Client: The target is the HTH La-type RNA-binding domain-containing protein from Brassica: MTVSDFSDIPHLRRLALVSDLSSRIVSQIEYYFSDENLVSDDYLKSLMDNQGWVDVFFIAEFRRIKALTDDIDLILRSMGSSTTVEVQVLRLRKRHGWERWILP

The starting antibody Fv, numbered sequentially along each chain, is: VH: QVQLVESGGGVVQPGRSLRLSCAASGFTFSMATMHWVRQAPGKGLEWVALIYVVNGKTYYSDSVKGRFTISRDNSKNTLYLQLKSLRPDDTAVYYCVGTTGSRNVDGEDHWGQGTLVTVSS VL: DIQMTQSPSSLSASIGDRVTITCRASRHIYDKLNWYQHKPGRAPKLLIYEASNLYAGVPSRFSGSGSGTDFTFTISSLQPEDFATYYCQQTSGPGVAFGGGTKVDIK

Structure prediction before any mutation:
């Protein structure tokens, strides 16, 4: 479901679905930056700059994120609630321990 | 239409060098991890090297490490492989391959038609 | 480097048969395994990515399963166009490795 599909849902149900969508975005991106994923995800690690930042536009092209939304602003707003991923302007980073994951 | 077009193959003597090129079009080259993969006559596929997108890190198979160098020029949508100290067992068709990460990204998985390198006396 | 042991190296089967090919990794690679089809004179084609996901446009008779070190590729009902060599490919990194390949001959 995308934000543009709200015309088919009652107003209150649409608000609940947007909240659920934000939670799904956060969970998925927190997984990408988790130790469990990063141990074997050379592609995501290859997108990090030397300070661990990843441009949100790369994350937005990930298939599981694309299945949730194509709205960059929604992704960034949603990630504001994350305790494990931090946001700076148009970039995302593992909040703690990002230094470990910079490819040599 | 997506195209990966390899060039620079040929017949060379052992110990010599070649430079392979791969011209890319029809997809976002700058977001793709790029690889070289080769296939010797009568043999299976062998991964040779890769180069990543942002940090430019490179990795090589043990069989070519120290002798081959992979590089890319995103402004020209071109991938390169410098082959040095060539040996007869480097004889193969060399494929250019582009992918967006095989992990969590909707797949770019594009292969060129290959260019033949023959190393013989 | 991760070693990929693919078996069998070749097989013969009839149209309509179920075909099963296996790969074993020398260490745990999670679900980071792809399956390719390669026909002579053509570029290899990705069929299955991340152990079990069907690549776009690939017929549903192809499937993959497994995780960790042991992986299985299945053709549920072999068709004439499936005559090819099949490769597994680990993508856990930092590099890549292919299995030795399985040549499928149709009787």
């Amino acid at each position: 479901m995308t934000v543009s599909d709200f015309s088919d849902i009652p107003h209150l149900r649409r608000l609940a679905l947007v909240s659920d969508l934000s939670s799904r975005i956060v969970s998925q991106i927190e997984y990408y930056f988790s130790d469990e994923n990063l141990v074997s995800d050379d592609y995501l690690k290859s997108l990090m700059d030397n300070q661990g930042w990843v441009d949100v536009f790369f994350i937005a092209e990930f298939r599981r994120i694309k299945a949730l939304t194509d709205d960059i602003d929604l992704i960034l707003r949603s990630m504001g609630s994350s305790t494990t991923v931090e946001v700076q302007v148009l970039r995302l980073r593992k909040r703690h321990g990002w230094e470990r994951w910079i490819l040599p | 239409q997506v195209q990966l077009v390899e060039s620079g193959g040929g017949v060379v003597q052992p110990g010599r060098s070649l430079r392979l090129s791969c011209a890319a079009s029809g997809f976002t080259f700058s977001m793709a991890t790029m690889h070289w993969v080769r296939q010797a006559p009568g043999k299976g596929l062998e991964w040779v090297a890769l180069i990543y997108v942002v940090n430019g890190k490179t990795y090589y198979s043990d069989s070519v490490k120290g002798r081959f160098t992979i590089s890319r020029d995103n402004s020209k949508n071109t991938l390169y492989l410098q082959l040095k100290s060539l040996r007869p067992d480097d004889t193969a068709v060399y494929y250019c391959v582009g992918t967006t990460g095989s992990r969590n990204v909707d797949g770019e998985d594009h292969w060129g038609q290959g260019t033949l390198v023959t190393v013989s006396s | 480097d991760i070693q990929m042991t693919q078996s069998p190296s070749s097989l013969s089967a009839s149209i309509g048969d179920r075909v099963t090919i296996t790969c074993r990794a020398s260490r745990h690679i999670y679900d980071k395994l792809n399956w390719y089809q390669h026909k002579p004179g053509r570029a290899p084609k990705l069929l299955i990515y991340e152990a079990s996901n069907l690549y776009a446009g690939v017929p549903s008779r192809f499937s993959g399963s497994g995780s960790g070190t042991d992986f299985t590729f299945t053709i549920s009902s072999l068709q004439p166009e499936d005559f090819a060599t099949y490769y597994c490919q680990q993508t856990s990194g930092p590099g890549v490795a292919f299995g030795g390949g399985t040549k499928v001959d149709i009787k």

Consultant: All structures and changes in binding discussed here are computed, and none is a measurement.

Client: What happens with VH Y52K and VH D106N together?

Consultant: VH Y52 rests against target S46 and L103, while VH D106 forms a salt bridge with target R63. Predicted affinity decreases sharply. The variant cannot be placed reliably, so its contacts are unknown. Losing the aromatic ring, the acidic charge or both could be responsible.

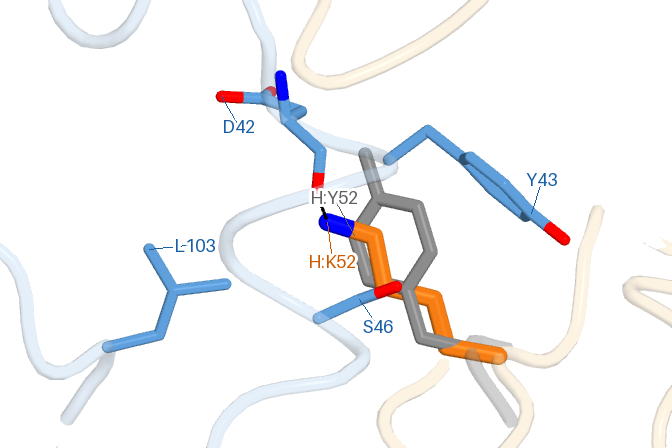
VH Y52K near target Y43, S46 and L103, with the old side chain gray, the new one orange and target residues blue. These views use one predicted model apiece and draw its polar contacts as dashes; the text goes by what most predictions agree on, which may be fewer bonds.

Client: What about VH R103T?

Consultant: VH R103 hydrogen-bonds to target R63 through its backbone. The variant is predicted to bind more weakly. Threonine bonds to target D41 and touches Y43 and L44, and VH V105 reaches target R64. However, V105 leaves target F62 and VH Y52 leaves target L103, so the rearrangement may cost more than it gains.

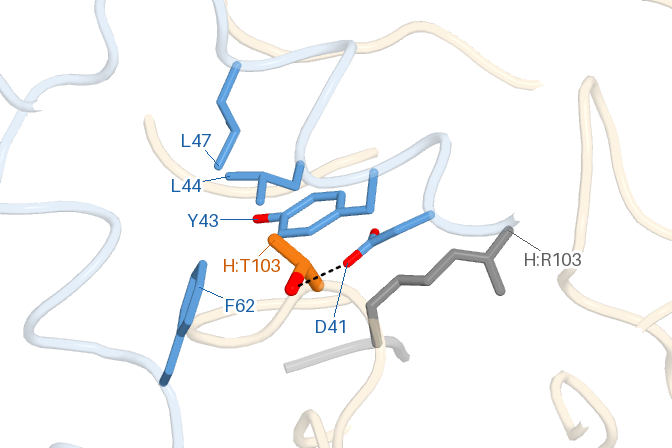
VH R103T near target D41, Y43 and L44, with the old binder overlaid on the new pose.

Client: And VH N55S with VH G101I?

Consultant: VH N55 only grazes target S46 and M48, as VH G101 does target Y43. This pair is expected to give a weaker binder. With no dependable pose, I can only suggest that the loop may need glycine's small size or flexibility.

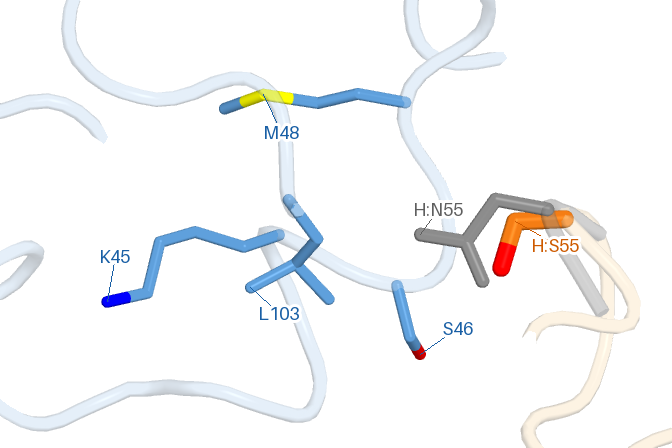
VH N55S beside target S46, M48 and L103.

Client: How do VL Y30K and VL G93R fare?

Consultant: VL Y30 lies against target V39, and VL G93 brushes target D42. Predicted affinity decreases, and the binding geometry is uncertain. Arginine near an aspartate sounds attractive, but any benefit may be outweighed by losing the tyrosine contact or the glycine's freedom.

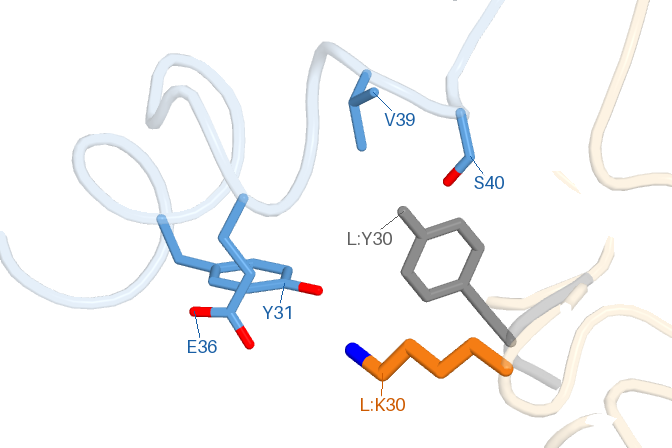
VL Y30K overlaid on the earlier pose, near target E36, V39 and S40.

Client: Suppose VH Y52K is paired with VL Y49G?

Consultant: VH Y52 contacts target S46 and L103, while VL Y49, in the framework, has no lasting target contact. The design is predicted to bind much more weakly, without a trustworthy pose. Both rounds containing Y52K fare badly, hinting that a charge is unwelcome beside the leucine, though neither tests it alone.

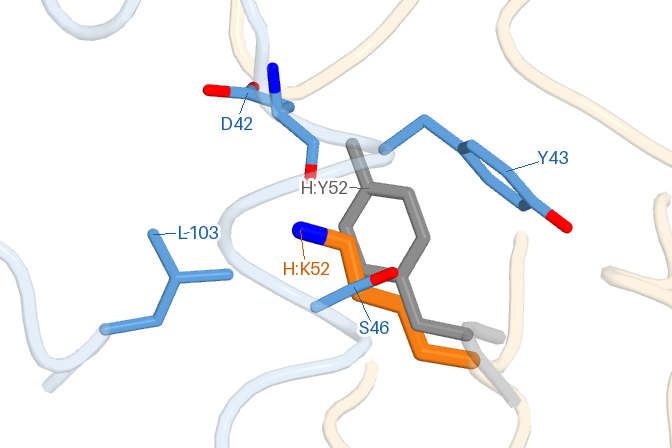
VH Y52K overlaid on the earlier pose, near target Y43, S46 and L103.

Client: What do VL Y30R and VL S92K do?

Consultant: VL Y30 touches target V39, and VL S92 skims target D42. Expect a far weaker binder. Again the model settles on no clear arrangement. Both VL pairs that add positive charge also remove Y30, so the charge and the missing ring remain competing explanations.

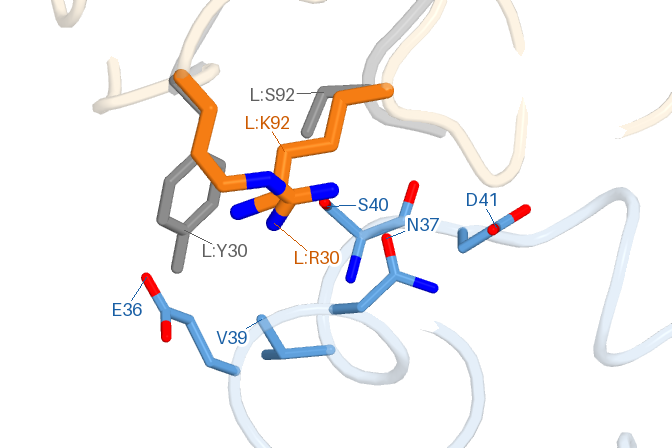
VL Y30R and VL S92K overlaid on the earlier pose, near target E36, V39, S40 and D41.

Client: What about VH V53P?

Consultant: VH V53 sits against target L47 and F58. With proline, predicted affinity increases, and this becomes the baseline. P53 touches target S46 instead, while VH S102 gains a backbone hydrogen bond to target R63 and VH N104 meets target Y43. Proline restricts the backbone, so it may hold CDR-H2 in a shape that suits this surface.

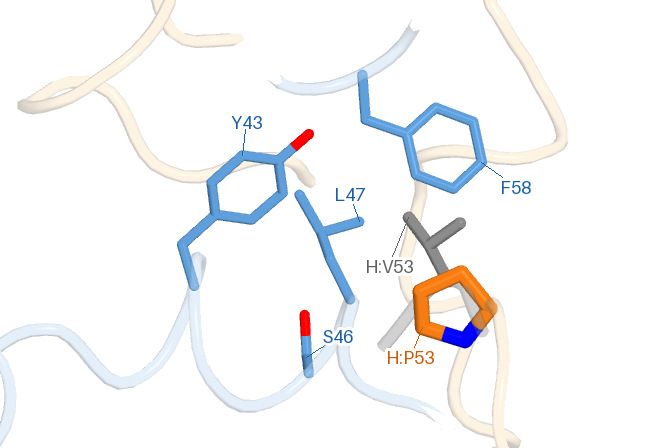
VH V53P among target Y43, S46, L47 and F58.

Client: On that baseline, how does VH Y52V do?

Consultant: The tyrosine spans target S46 and L103. Its replacement is predicted to bind far more weakly. Valine keeps only S46, and the pose shifts. VH K57 loses target P104, VH T100 loses target Y43, and the bond from VH S102 to target R63 goes, despite new CDR-H3 contacts with target R63 and R64. Valine is probably too short to support this design's hold on the target's C-terminal end.

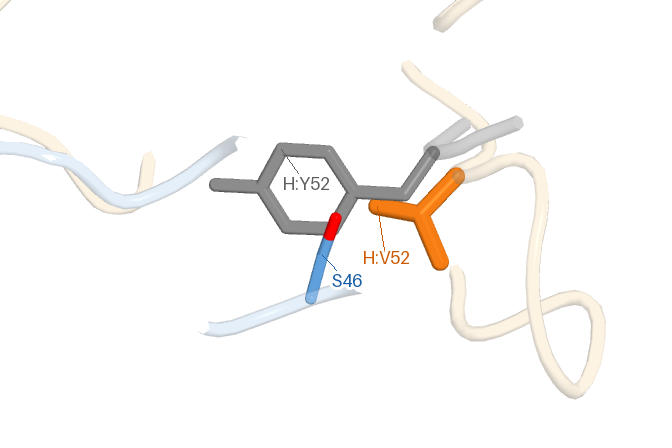
VH Y52V beside target S46, with the old binder overlaid on the new pose.

Client: And VH M31W with VH G101E?

Consultant: VH M31 lies against target F58 and E61, with its backbone bonded to target Y43, which VH G101 scarcely reaches. Predicted affinity decreases greatly. Tryptophan keeps methionine's contacts and glutamate now leans on Y43, while VH N104 loses it. Crowding or a poorly hydrated charge is possible, but the contacts do not explain so large a drop.

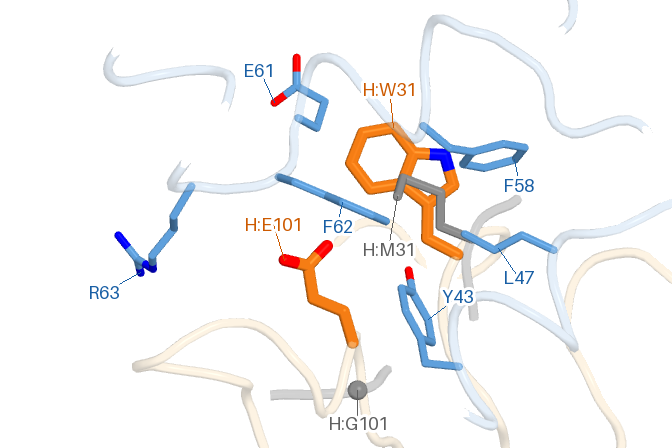
VH M31W and VH G101E near target Y43, F58, E61 and F62.

Client: What comes of VH S30R and VH T33I?

Consultant: Both old residues make only glancing contact, VH S30 with target F58 and VH T33 with target S46. The pair is predicted to bind more tightly and joins the baseline. R30 forms a salt bridge with target D55 and lies along F58, while I33 fits against target Y43 and S46. VH K57 also bonds to the backbone of target P104. Closer CDR-H1 contact seems to outweigh the loss of CDR-H3 contacts with target R63 and Y43, though neither swap can take sole credit.

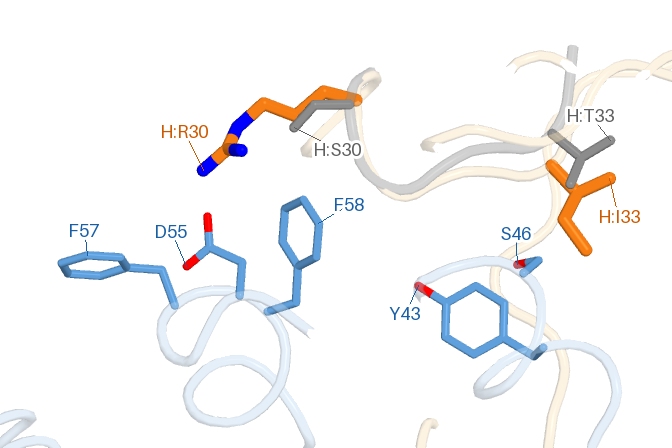
VH S30R and VH T33I near target Y43, S46, D55 and F58.

Client: How about VH V54L with VH D106E?

Consultant: VH V54 touches target L47 and D49, and VH D106 pairs with target R63. These conservative swaps are expected to make a much weaker binder. Leucine contacts target L47 and F58, and glutamate keeps the salt bridge and adds a backbone bond to R63. But VH K57 and VH Y59 lose their hydrogen bonds to the backbone of target L103 and P104. The longer side chains may nudge the binder away from that tail.

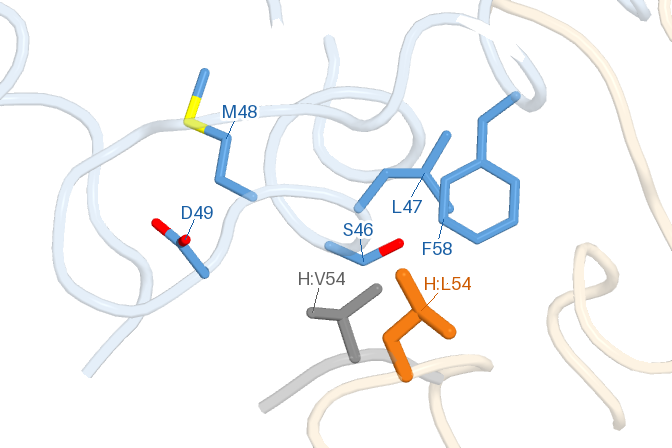
VH V54L near target L47, D49 and F58.

Client: What about VH M31E with VH V105A?

Consultant: VH M31 now contacts target F58, E61 and F62, besides its backbone bond to Y43. VH V105 also rests on target F62. Predicted affinity decreases steeply. Glutamate keeps only target Y43 and F58, and alanine merely grazes target R63. The VH D106 salt bridge and the K57 and Y59 bonds to the target's tail disappear, although VH S102 reaches F62 and VH V54 bonds to target S46. An acid near target E61 and less hydrophobic cover for F62 could both hurt.

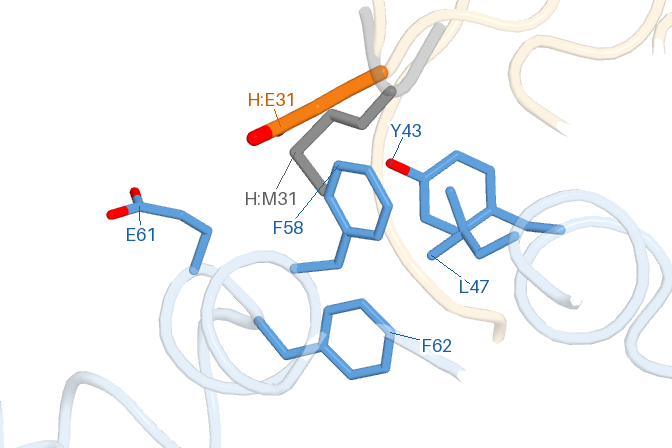
VH M31E near target Y43, F58, E61 and F62.

Client: And VH Y52I together with VH N55R?

Consultant: VH Y52 contacts target S46 and L103, while VH N55 hardly reaches target M48 and L103. This combination is expected to be a stronger binder and is carried forward. Isoleucine keeps only S46. Arginine stretches along target M48, D49 and I102, hydrogen-bonding to N50 and the backbone of L103. VH P53 gains target L47, while VH K57 loses its bond to L103. Arginine may take over tyrosine's hold on the tail, which would explain why a smaller residue at 52 is tolerated here.

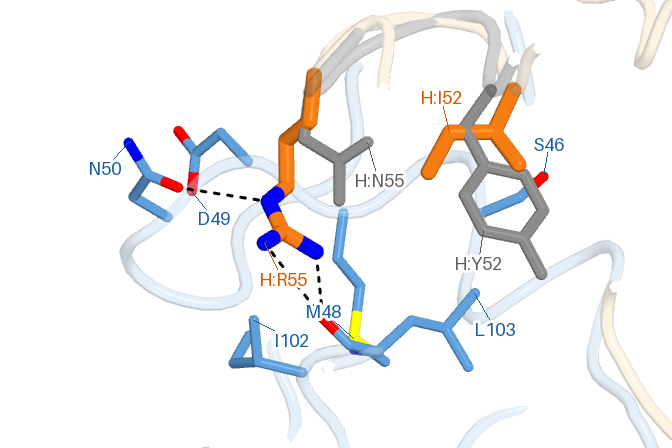
VH N55R and VH Y52I near target S46, M48, D49, N50, I102 and L103.

Client: What does VH R55H do from there?

Consultant: VH R55 links target M48, D49 and N50 with I102 and L103. The variant is predicted to bind more weakly. Histidine merely touches N50, with neither hydrogen bond. Since this swap stands alone, it suggests that arginine's reach and hydrogen-bond donors matter here.

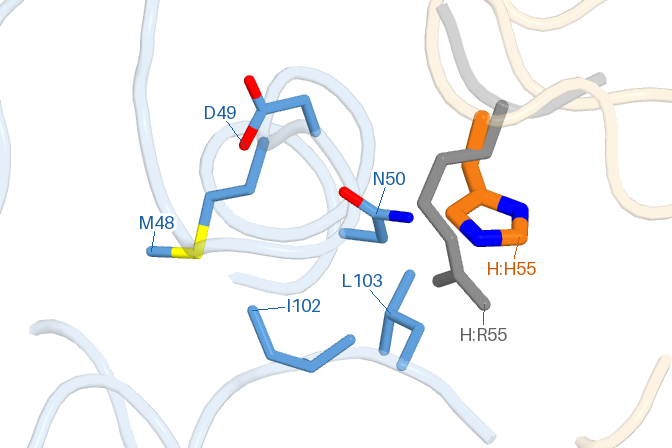
VH R55H near target M48, D49, N50, I102 and L103.

Client: And VH P53V?

Consultant: VH P53 sits against target S46 and L47. With valine restored, predicted affinity decreases, so proline stays. Valine keeps both contacts, VH I52 gains target L103 and VH V54 gains contacts with target S46 and M48, while VH R30 leaves target F58. Proline is favored in both backgrounds, which points to loop shape more than added contact.

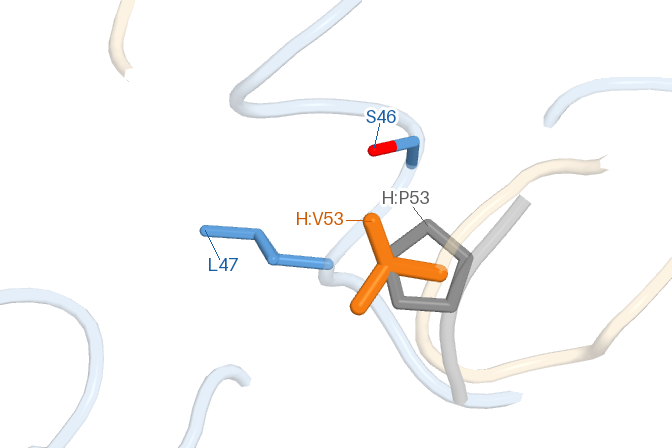
VH P53V beside target S46 and L47.

Client: Which design comes out best, and what does this target want?

Consultant: The best carries VH S30R, T33I, Y52I, V53P and N55R, with VL unchanged. It has a confidently modelled interface and is predicted to bind far more tightly than the start: VH: QVQLVESGGGVVQPGRSLRLSCAASGFTFRMAIMHWVRQAPGKGLEWVALIIPVRGKTYYSDSVKGRFTISRDNSKNTLYLQLKSLRPDDTAVYYCVGTTGSRNVDGEDHWGQGTLVTVSS VL: DIQMTQSPSSLSASIGDRVTITCRASRHIYDKLNWYQHKPGRAPKLLIYEASNLYAGVPSRFSGSGSGTDFTFTISSLQPEDFATYYCQQTSGPGVAFGGGTKVDIK

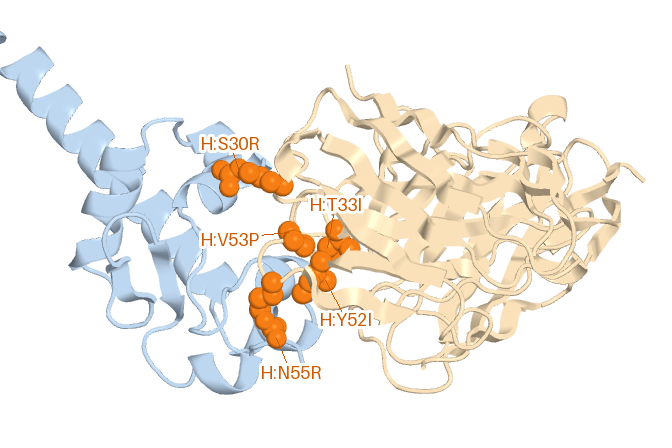
The final complex, with the target pale blue, the binder pale orange and side chains that differ from the start as orange spheres.

The predictions favor an interface carried mainly by VH. In CDR-H1, they favor arginine at 30 against target F58, although its D55 salt bridge is absent from the final model. Flexible, nonpolar M31 covers target F58 and F62, and hydrophobic I33 meets target Y43 and S46.

In CDR-H2, they favor rigid P53 and compact V54 over target L47, with long, hydrogen-bonding R55 joining target N50 to L103. Single swaps give the clearest support for P53 and R55. Position 52 suits tyrosine, or isoleucine when R55 accompanies it. In CDR-H3, they favor keeping G101, R103, nonpolar V105 by target Y32 and acidic D106 beside target R63.

They disfavor shortening VH Y52 without other support for the target's tail. Lysine at VH 52, tryptophan or glutamate at VH 31, longer side chains at VH 54 and 106, and positive charges replacing VL Y30 also look best avoided, though those warnings all come from paired swaps.